Target, an NADPH-dependent FMN reductase-like domain-containing protein from Bacillales: MKILTLLGSSRKEGNTEFLTEQALSNITHTTIRLSDYHIEPITDMRHTESGFSSVHDDYEQLLELFLSHDIIIFATPIYWFGMSGQMKIFIDRWSQYLRDDRFNFKERLTQQRAYVITTGGSDPKLTGLPLIQQFGHIFDFVNMSFEDYIIGQAVKPGEIQQDSQALGKAAEWNSFFKNL

Starting minibinder: MEKRVSFKLEVIFRKGGRIKRVFNRKGKSVPADDPEAVRRALERLLRLLRTLKEDAGDDIEVEATIYRRER

Predicted starting complex, target first:
Amino acid sequence: MKILTLLGSSRKEGNTEFLTEQALSNITHTTIRLSDYHIEPITDMRHTESGFSSVHDDYEQLLELFLSHDIIIFATPIYWFGMSGQMKIFIDRWSQYLRDDRFNFKERLTQQRAYVITTGGSDPKLTGLPLIQQFGHIFDFVNMSFEDYIIGQAVKPGEIQQDSQALGKAAEWNSFFKNL
Amino acid sequence: MEKRVSFKLEVIFRKGGRIKRVFNRKGKSVPADDPEAVRRALERLLRLLRTLKEDAGDDIEVEATIYRRER
Repeated sequence: MKILTLLGSSRKEGNTEFLTEQALSNITHTTIRLSDYHIEPITDMRHTESGFSSVHDDYEQLLELFLSHDIIIFATPIYWFGMSGQMKIFIDRWSQYLRDDRFNFKERLTQQRAYVITTGGSDPKLTGLPLIQQFGHIFDFVNMSFEDYIIGQAVKPGEIQQDSQALGKAAEWNSFFKNL
Repeated sequence: MEKRVSFKLEVIFRKGGRIKRVFNRKGKSVPADDPEAVRRALERLLRLLRTLKEDAGDDIEVEATIYRRER
């Protein structure tokens, strides 16, 4: 089983990244930190005569890497009750690639298993549920299996270490992934 | 035409009698005549409910309903 983390936070060693690394401790995996790459926001050309055109950025190489893994961890802080802007830009581009036969995009997504890790403040285990539901709708629409999620309580750097419940769940995931 | 079944989990979170959040999740449609697939589909939603309740904590009242649909 090949595991990839899609990391939507730009802050190195932030709470979301820390929680993700706990879940993957001593496990071979790939990380895409979206802030390290140039990804253009979608231009919606689905209803134009020409359809979508090529964009000169990093997206297609990242998409091929993403589609080549079996397990995807969507790791994002909670920003304004949603996913990070970088993660949203990555997912928005899916509209173009659902229409692009080169990637076999929909078929490959159907075979992947999705996990979500997110952190936030202001009672995130309730206020983060709209984001979890949003991921649920996204994954249902593309037939990607939504396996589980972790919501961690953290605002300031390092605060995730005080959420023993989230850390405990990350350890359960770690044990599960080691036995695949 | 093969009969299929799916489950839907609806959870209402209350504090002091007031609704704080409503959460919904629909499970995958599975063949109705495959008891193991039906059991696994239901078990996935029950695990999700356990996570929702554990995350909410002791001061939040959790009311859950599971709907079964056959098509």

The site combines a largely hydrophobic helical patch on the target (L126, L129, P130, I132, Q133) with a neighboring stretch from D140 to Y149 that offers acids, aromatic rings and exposed backbone. The binder meets it mainly with its second strand and its helix. Below, residues numbered up to 71 are the binder's, and those above 100 are the target's. All structures and binding outcomes here are computed predictions, not measurements.

## Step 1: R25Y + L48I

On the second strand, R25 forms a salt bridge with target D140 and rests against F146. L48, on the helix, touches Y149. Think of this pair as a predicted upgrade to binding; it becomes the running best.

Y25 keeps the F146 contact and hydrogen bonds to its backbone, while I48 reaches F146, D148 and Y149. K26 takes over the D140 salt bridge, and the backbone of N24 now bonds to Q133. Fuller packing around F146 probably helps, though neither mutation is tested alone.

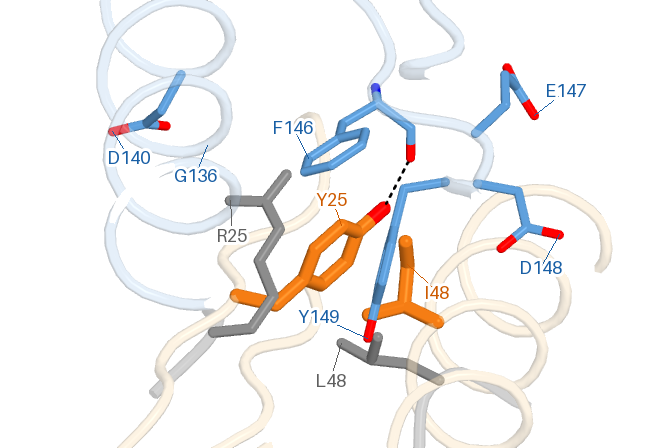
L48I and R25Y near target D140, F146 and Y149, with old side chains gray, new ones orange and target residues blue. Each close-up shows one of several predicted models, with close polar atoms joined by dashes; the text follows the consensus of the predictions, so the two can differ.

## Step 2: N24D

Strand residue N24 holds target Q133 through a backbone hydrogen bond. Given N24D, the model expects improved binding, so the mutation is kept.

D24 preserves that bond and adds one from its side chain. A carboxylate is a good acceptor for a glutamine amide, which may outweigh the contacts lost elsewhere, including R44's salt bridge to E147.

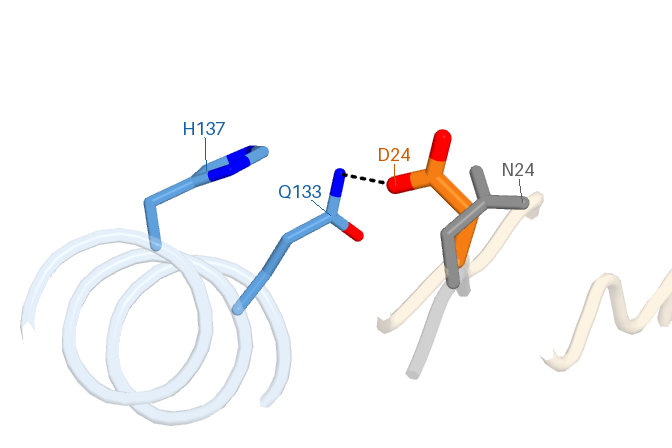
N24D beside target Q133 and H137.

## Step 3: K26N + K28N + R47H + E54Q

K26 pairs with target D140, and loop residue K28 contacts T110, N143 and S145. On the helix, R47 pairs with E147 and E54 with K169. With these mutations in place, the target is predicted to be engaged far worse than by the running best.

The model cannot place the binder with confidence. Stripping so many complementary charges at once is a plausible cause, but no single mutation can be blamed.

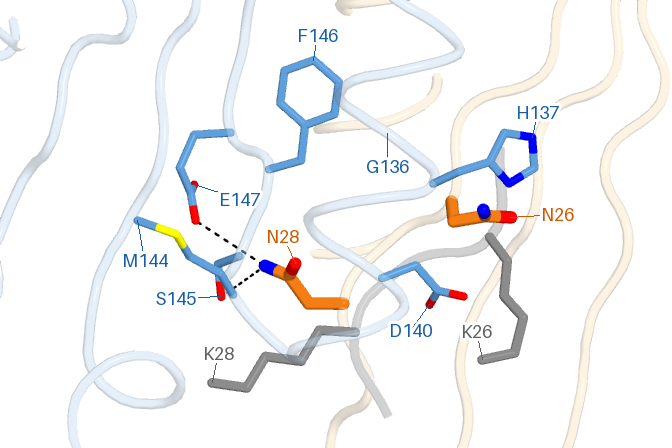
K28N and K26N, with target D140, M144, S145 and F146.

## Step 4: R21P

In the running best, strand residue R21 only grazes target L126 and T127. Under R21P, predicted affinity moves sharply downward.

P21 has no lasting contact, and F13 loses L129 while L52 loses Y149. Proline lacks a backbone NH and fits poorly in most strands, so it probably distorts the sheet that positions other interface residues.

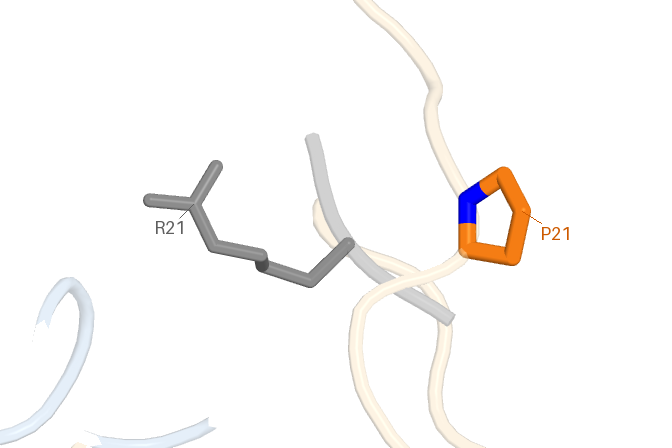
R21P, with the previous binder overlaid on the new pose and no target residue near enough to draw.

## Step 5: D24N + K28R + I48L

D24 bonds to target Q133, K28 sits against T110, N143 and S145, and I48 covers F146, D148 and Y149. Think of this set as a large predicted downgrade.

The binder shifts. N24 retains only the backbone bond, L48 touches only Y149, and R28 merely brushes S145. Two of these mutations restore starting residues, and thinner contacts at all three positions likely contribute.

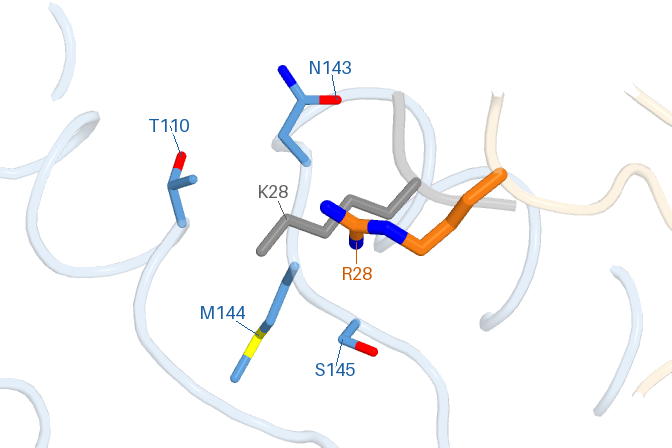
K28R near target T110, N143, M144 and S145.

## Step 6: R21M + L52A

R21 makes little contact, whereas helix residue L52 lies against target L129 and Y149. Given this pair, the model expects diminished binding.

M21 reaches L129 and I132, but A52 hardly meets Y149. The binder moves, and D24 loses its backbone bond to Q133. My guess is that alanine leaves a hydrophobic gap, although the methionine could also drive the shift.

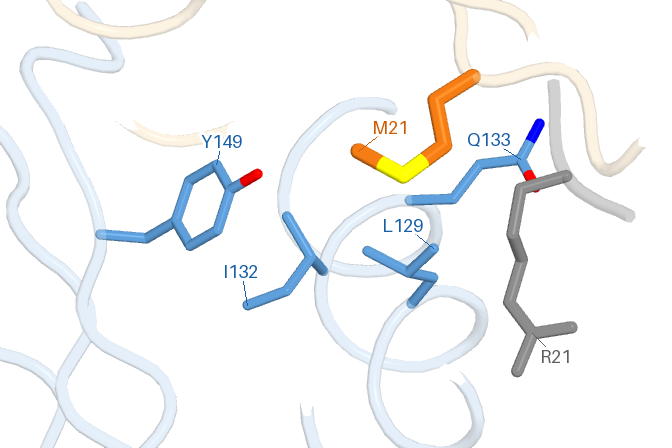
R21M near target L129, I132, Q133 and Y149, with the previous binder overlaid on the new pose.

## Step 7: V22M + I48V

Strand residue V22 skims target Q133, and I48 packs against F146, D148 and Y149. With both replaced, modelled engagement is far worse than for the running best.

No reliable binding arrangement emerges. Valine is one carbon shorter than isoleucine and may underfill the space, but V22M also removes a good strand former, so the cause stays open.

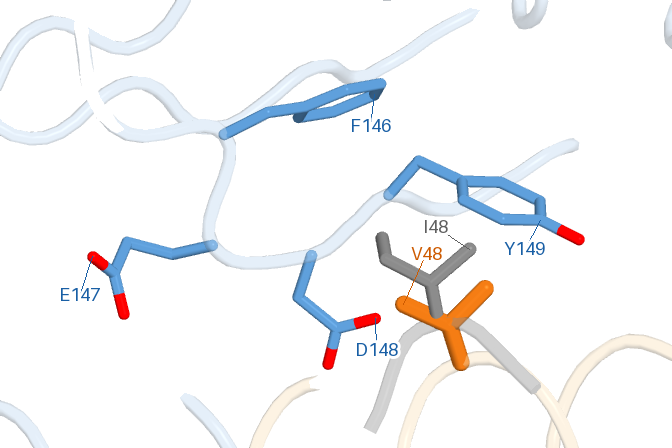
I48V beside target F146, E147, D148 and Y149.

## Step 8: F13L + R21L + D24L

F13, on the first strand, touches target L129. R21 grazes L126 and T127, and D24 bonds to Q133 through backbone and side chain. Under these mutations, predicted affinity moves upward, and all three carry forward.

L21 settles onto L129 as L13 withdraws to light contact. Leucine plausibly suits this greasy patch better than arginine does. L24 keeps the backbone bond to Q133, so the aspartate's extra bond appears dispensable in this setting.

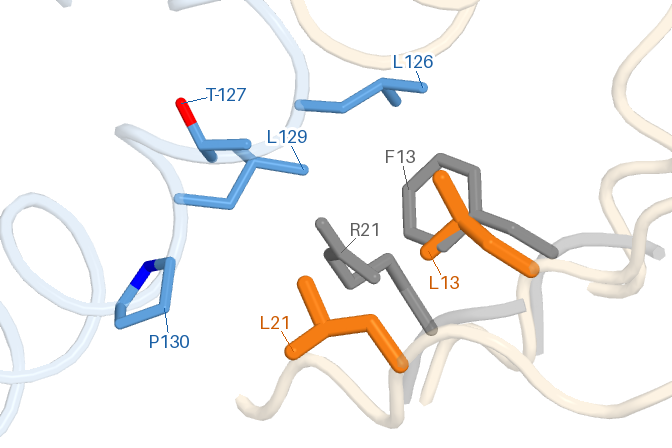
R21L and F13L near target L126, T127, L129 and P130.

## Step 9: F23A + R50K

Strand residue F23 spans target L129, I132 and Q133. R50, on the helix, pairs with E172 but also lies near the like-charged K169. Think of this pair as a major downgrade to predicted binding.

A23 scarcely reaches Q133, and K50 has no stable partner. Y25 moves onto I132 and Q133, and both its hydrogen bond to F146 and L24's to Q133 disappear. Removing the central ring is the likelier cause, though it is not isolated.

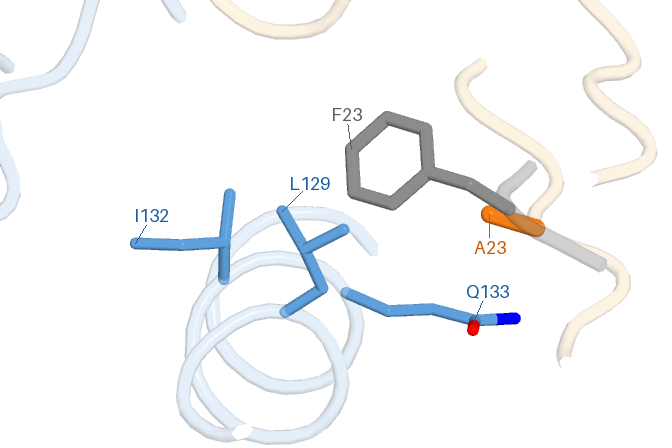
F23A facing target L129, I132 and Q133.

## Step 10: K26R + G57P + E70D

K26 forms the salt bridge to target D140. Neither G57, in a loop, nor E70, on the third strand, has a consistent target contact. Given this set, the model expects greatly diminished binding.

R26 loses D140, and the other two positions remain out of contact. Proline cannot adopt many of glycine's backbone angles, so strain in the loop is one possibility.

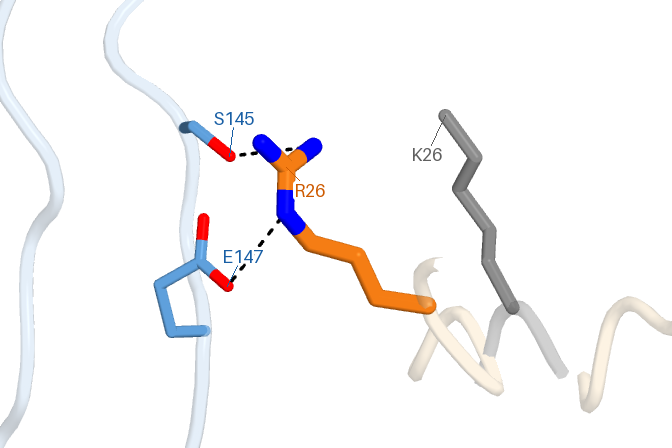
K26R with target S145 and E147, and the previous binder overlaid on the new pose.

## Step 11: K26R

Here only K26, the partner of target D140, changes. With K26R in place, the target is predicted to be engaged about as well as by the running best, which stays unchanged.

R26 still lies against D140, though without the salt bridge. Either long basic side chain seems acceptable, which points to G57P, E70D or the combination as the trouble in step 10.

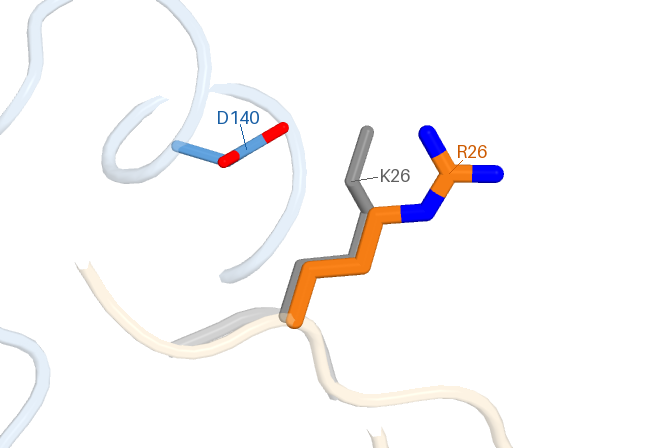
K26R beside target D140.

## Step 12: L24F

L24 contributes a backbone hydrogen bond to target Q133. Under L24F, computed affinity drops steeply.

F24 makes only glancing contact with Q133, the bond is gone, and neighboring F23 loses L129. Asparagine, aspartate and leucine can all support that bond, so the bulkier phenyl ring may be nudging the strand out of position.

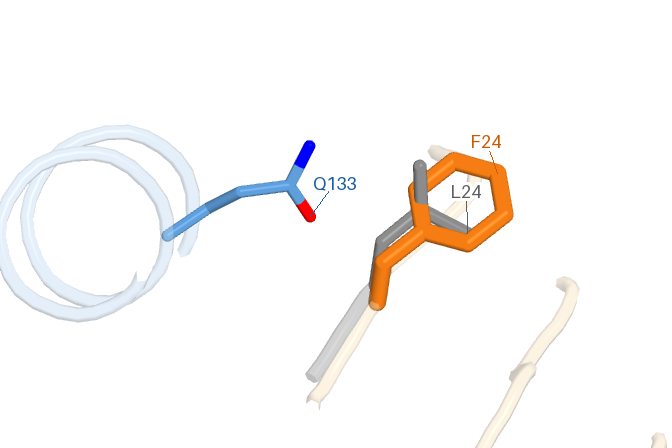
L24F beside target Q133.

## Step 13: L13T + K28A + R44K

L13 lightly touches target L126 and L129. K28 bonds to the T110 backbone and contacts N143 and S145, while helix residue R44 rests on S145 and E147. Think of this trio as a large predicted downgrade.

T13 packs against L126, and K44 bonds to S145 while keeping E147. A28, however, gives up the lysine's contacts, and L24 loses its bond to Q133. K28A is a reasonable suspect, although every change at 28 comes with other mutations.

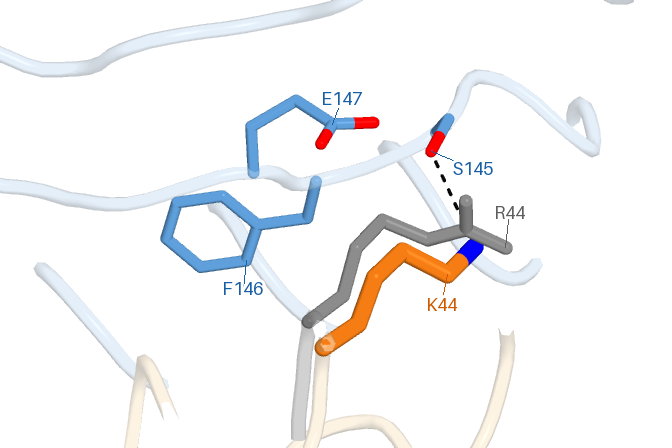
R44K near target S145, F146 and E147.

## Step 14: L21K + L24H + Y25L + R47Q

L21 sits on target L129, L24 bonds to Q133, and Y25 both packs against and bonds to F146. R47 grips E147 and touches D148. Given these mutations, the model expects weaker binding.

H24 keeps the backbone bond, but K21 leaves L129. L25 touches G136 and F146 without a hydrogen bond, and Q47 trades the E147 salt bridge for a bond to D148. Several modest losses probably add up.

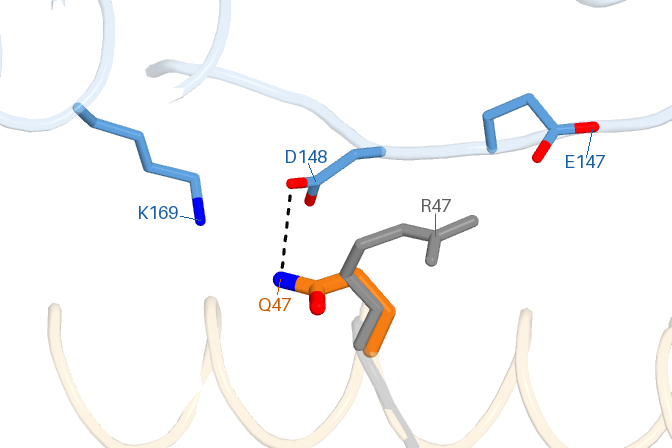
R47Q near target E147, D148 and K169.

## Step 15: K8E + K15R + K26R + L45A

K8 and K15, on the first strand, and L45, on the helix, have no persistent target contact. K26 pairs with D140. With these mutations in place, the target is predicted to be engaged better than by the running best, and all four are kept.

R15 forms a new salt bridge with D123, R26 pairs with D140, and K20 and L21 pick up L126 and P130, respectively. E8 and A45 remain out of contact. Since K26R alone is neutral, R15's reach is an appealing explanation, but indirect effects from the others are possible.

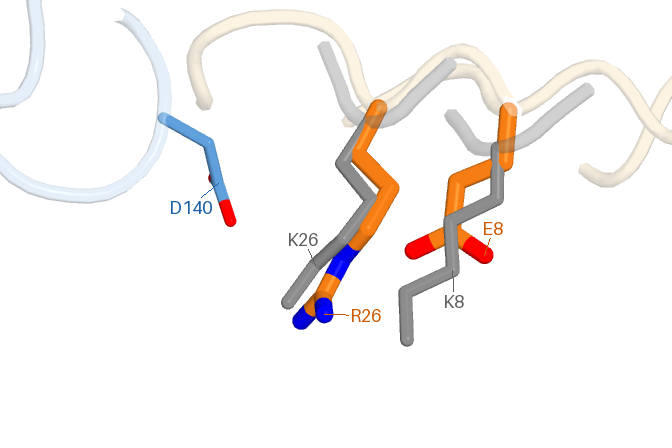
K26R and K8E, with target D140.

## What this target wants

The best design overall comes from step 15, with a confidently modelled interface and predicted binding far better than the starting design's: MEKRVSFELEVILRRGGRIKLVFLYRGKSVPADDPEAVRRALERALRILRTLKEDAGDDIEVEATIYRRER

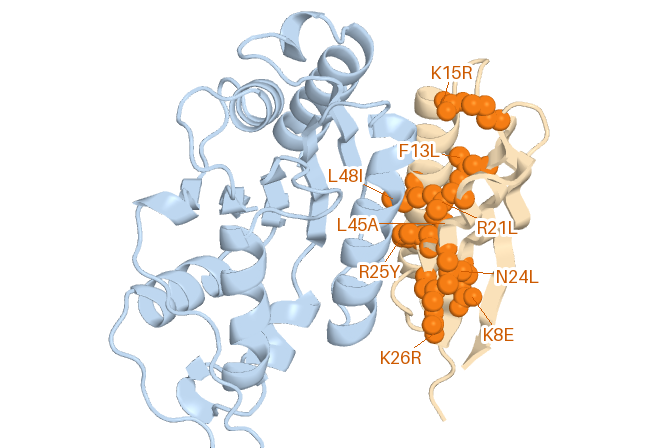
The final complex, with the target pale blue, the binder pale orange and side chains that differ from the start as orange spheres.

The predictions favor a hydrophobic center: binder L21, F23 and L52 around target L129, with Y25 and I48 against F146 and I48 also reaching Y149. Position 24 should preserve its backbone bond to Q133, as aspartate and leucine do in the improved designs.

Around that center, they favor complementary charges: R15 for target D123, lysine or arginine at 26 for D140, R44 and R47 for E147, and E54 for K169. Lysine at 28 suits the polar surface at T110, N143 and S145.

The clearest things to avoid are proline at 21 and phenylalanine at 24, each tested alone. The predictions also disfavor shrinking 23, 48 or 52, replacing K28, or neutralizing several edge charges together, though that evidence comes from combined mutations.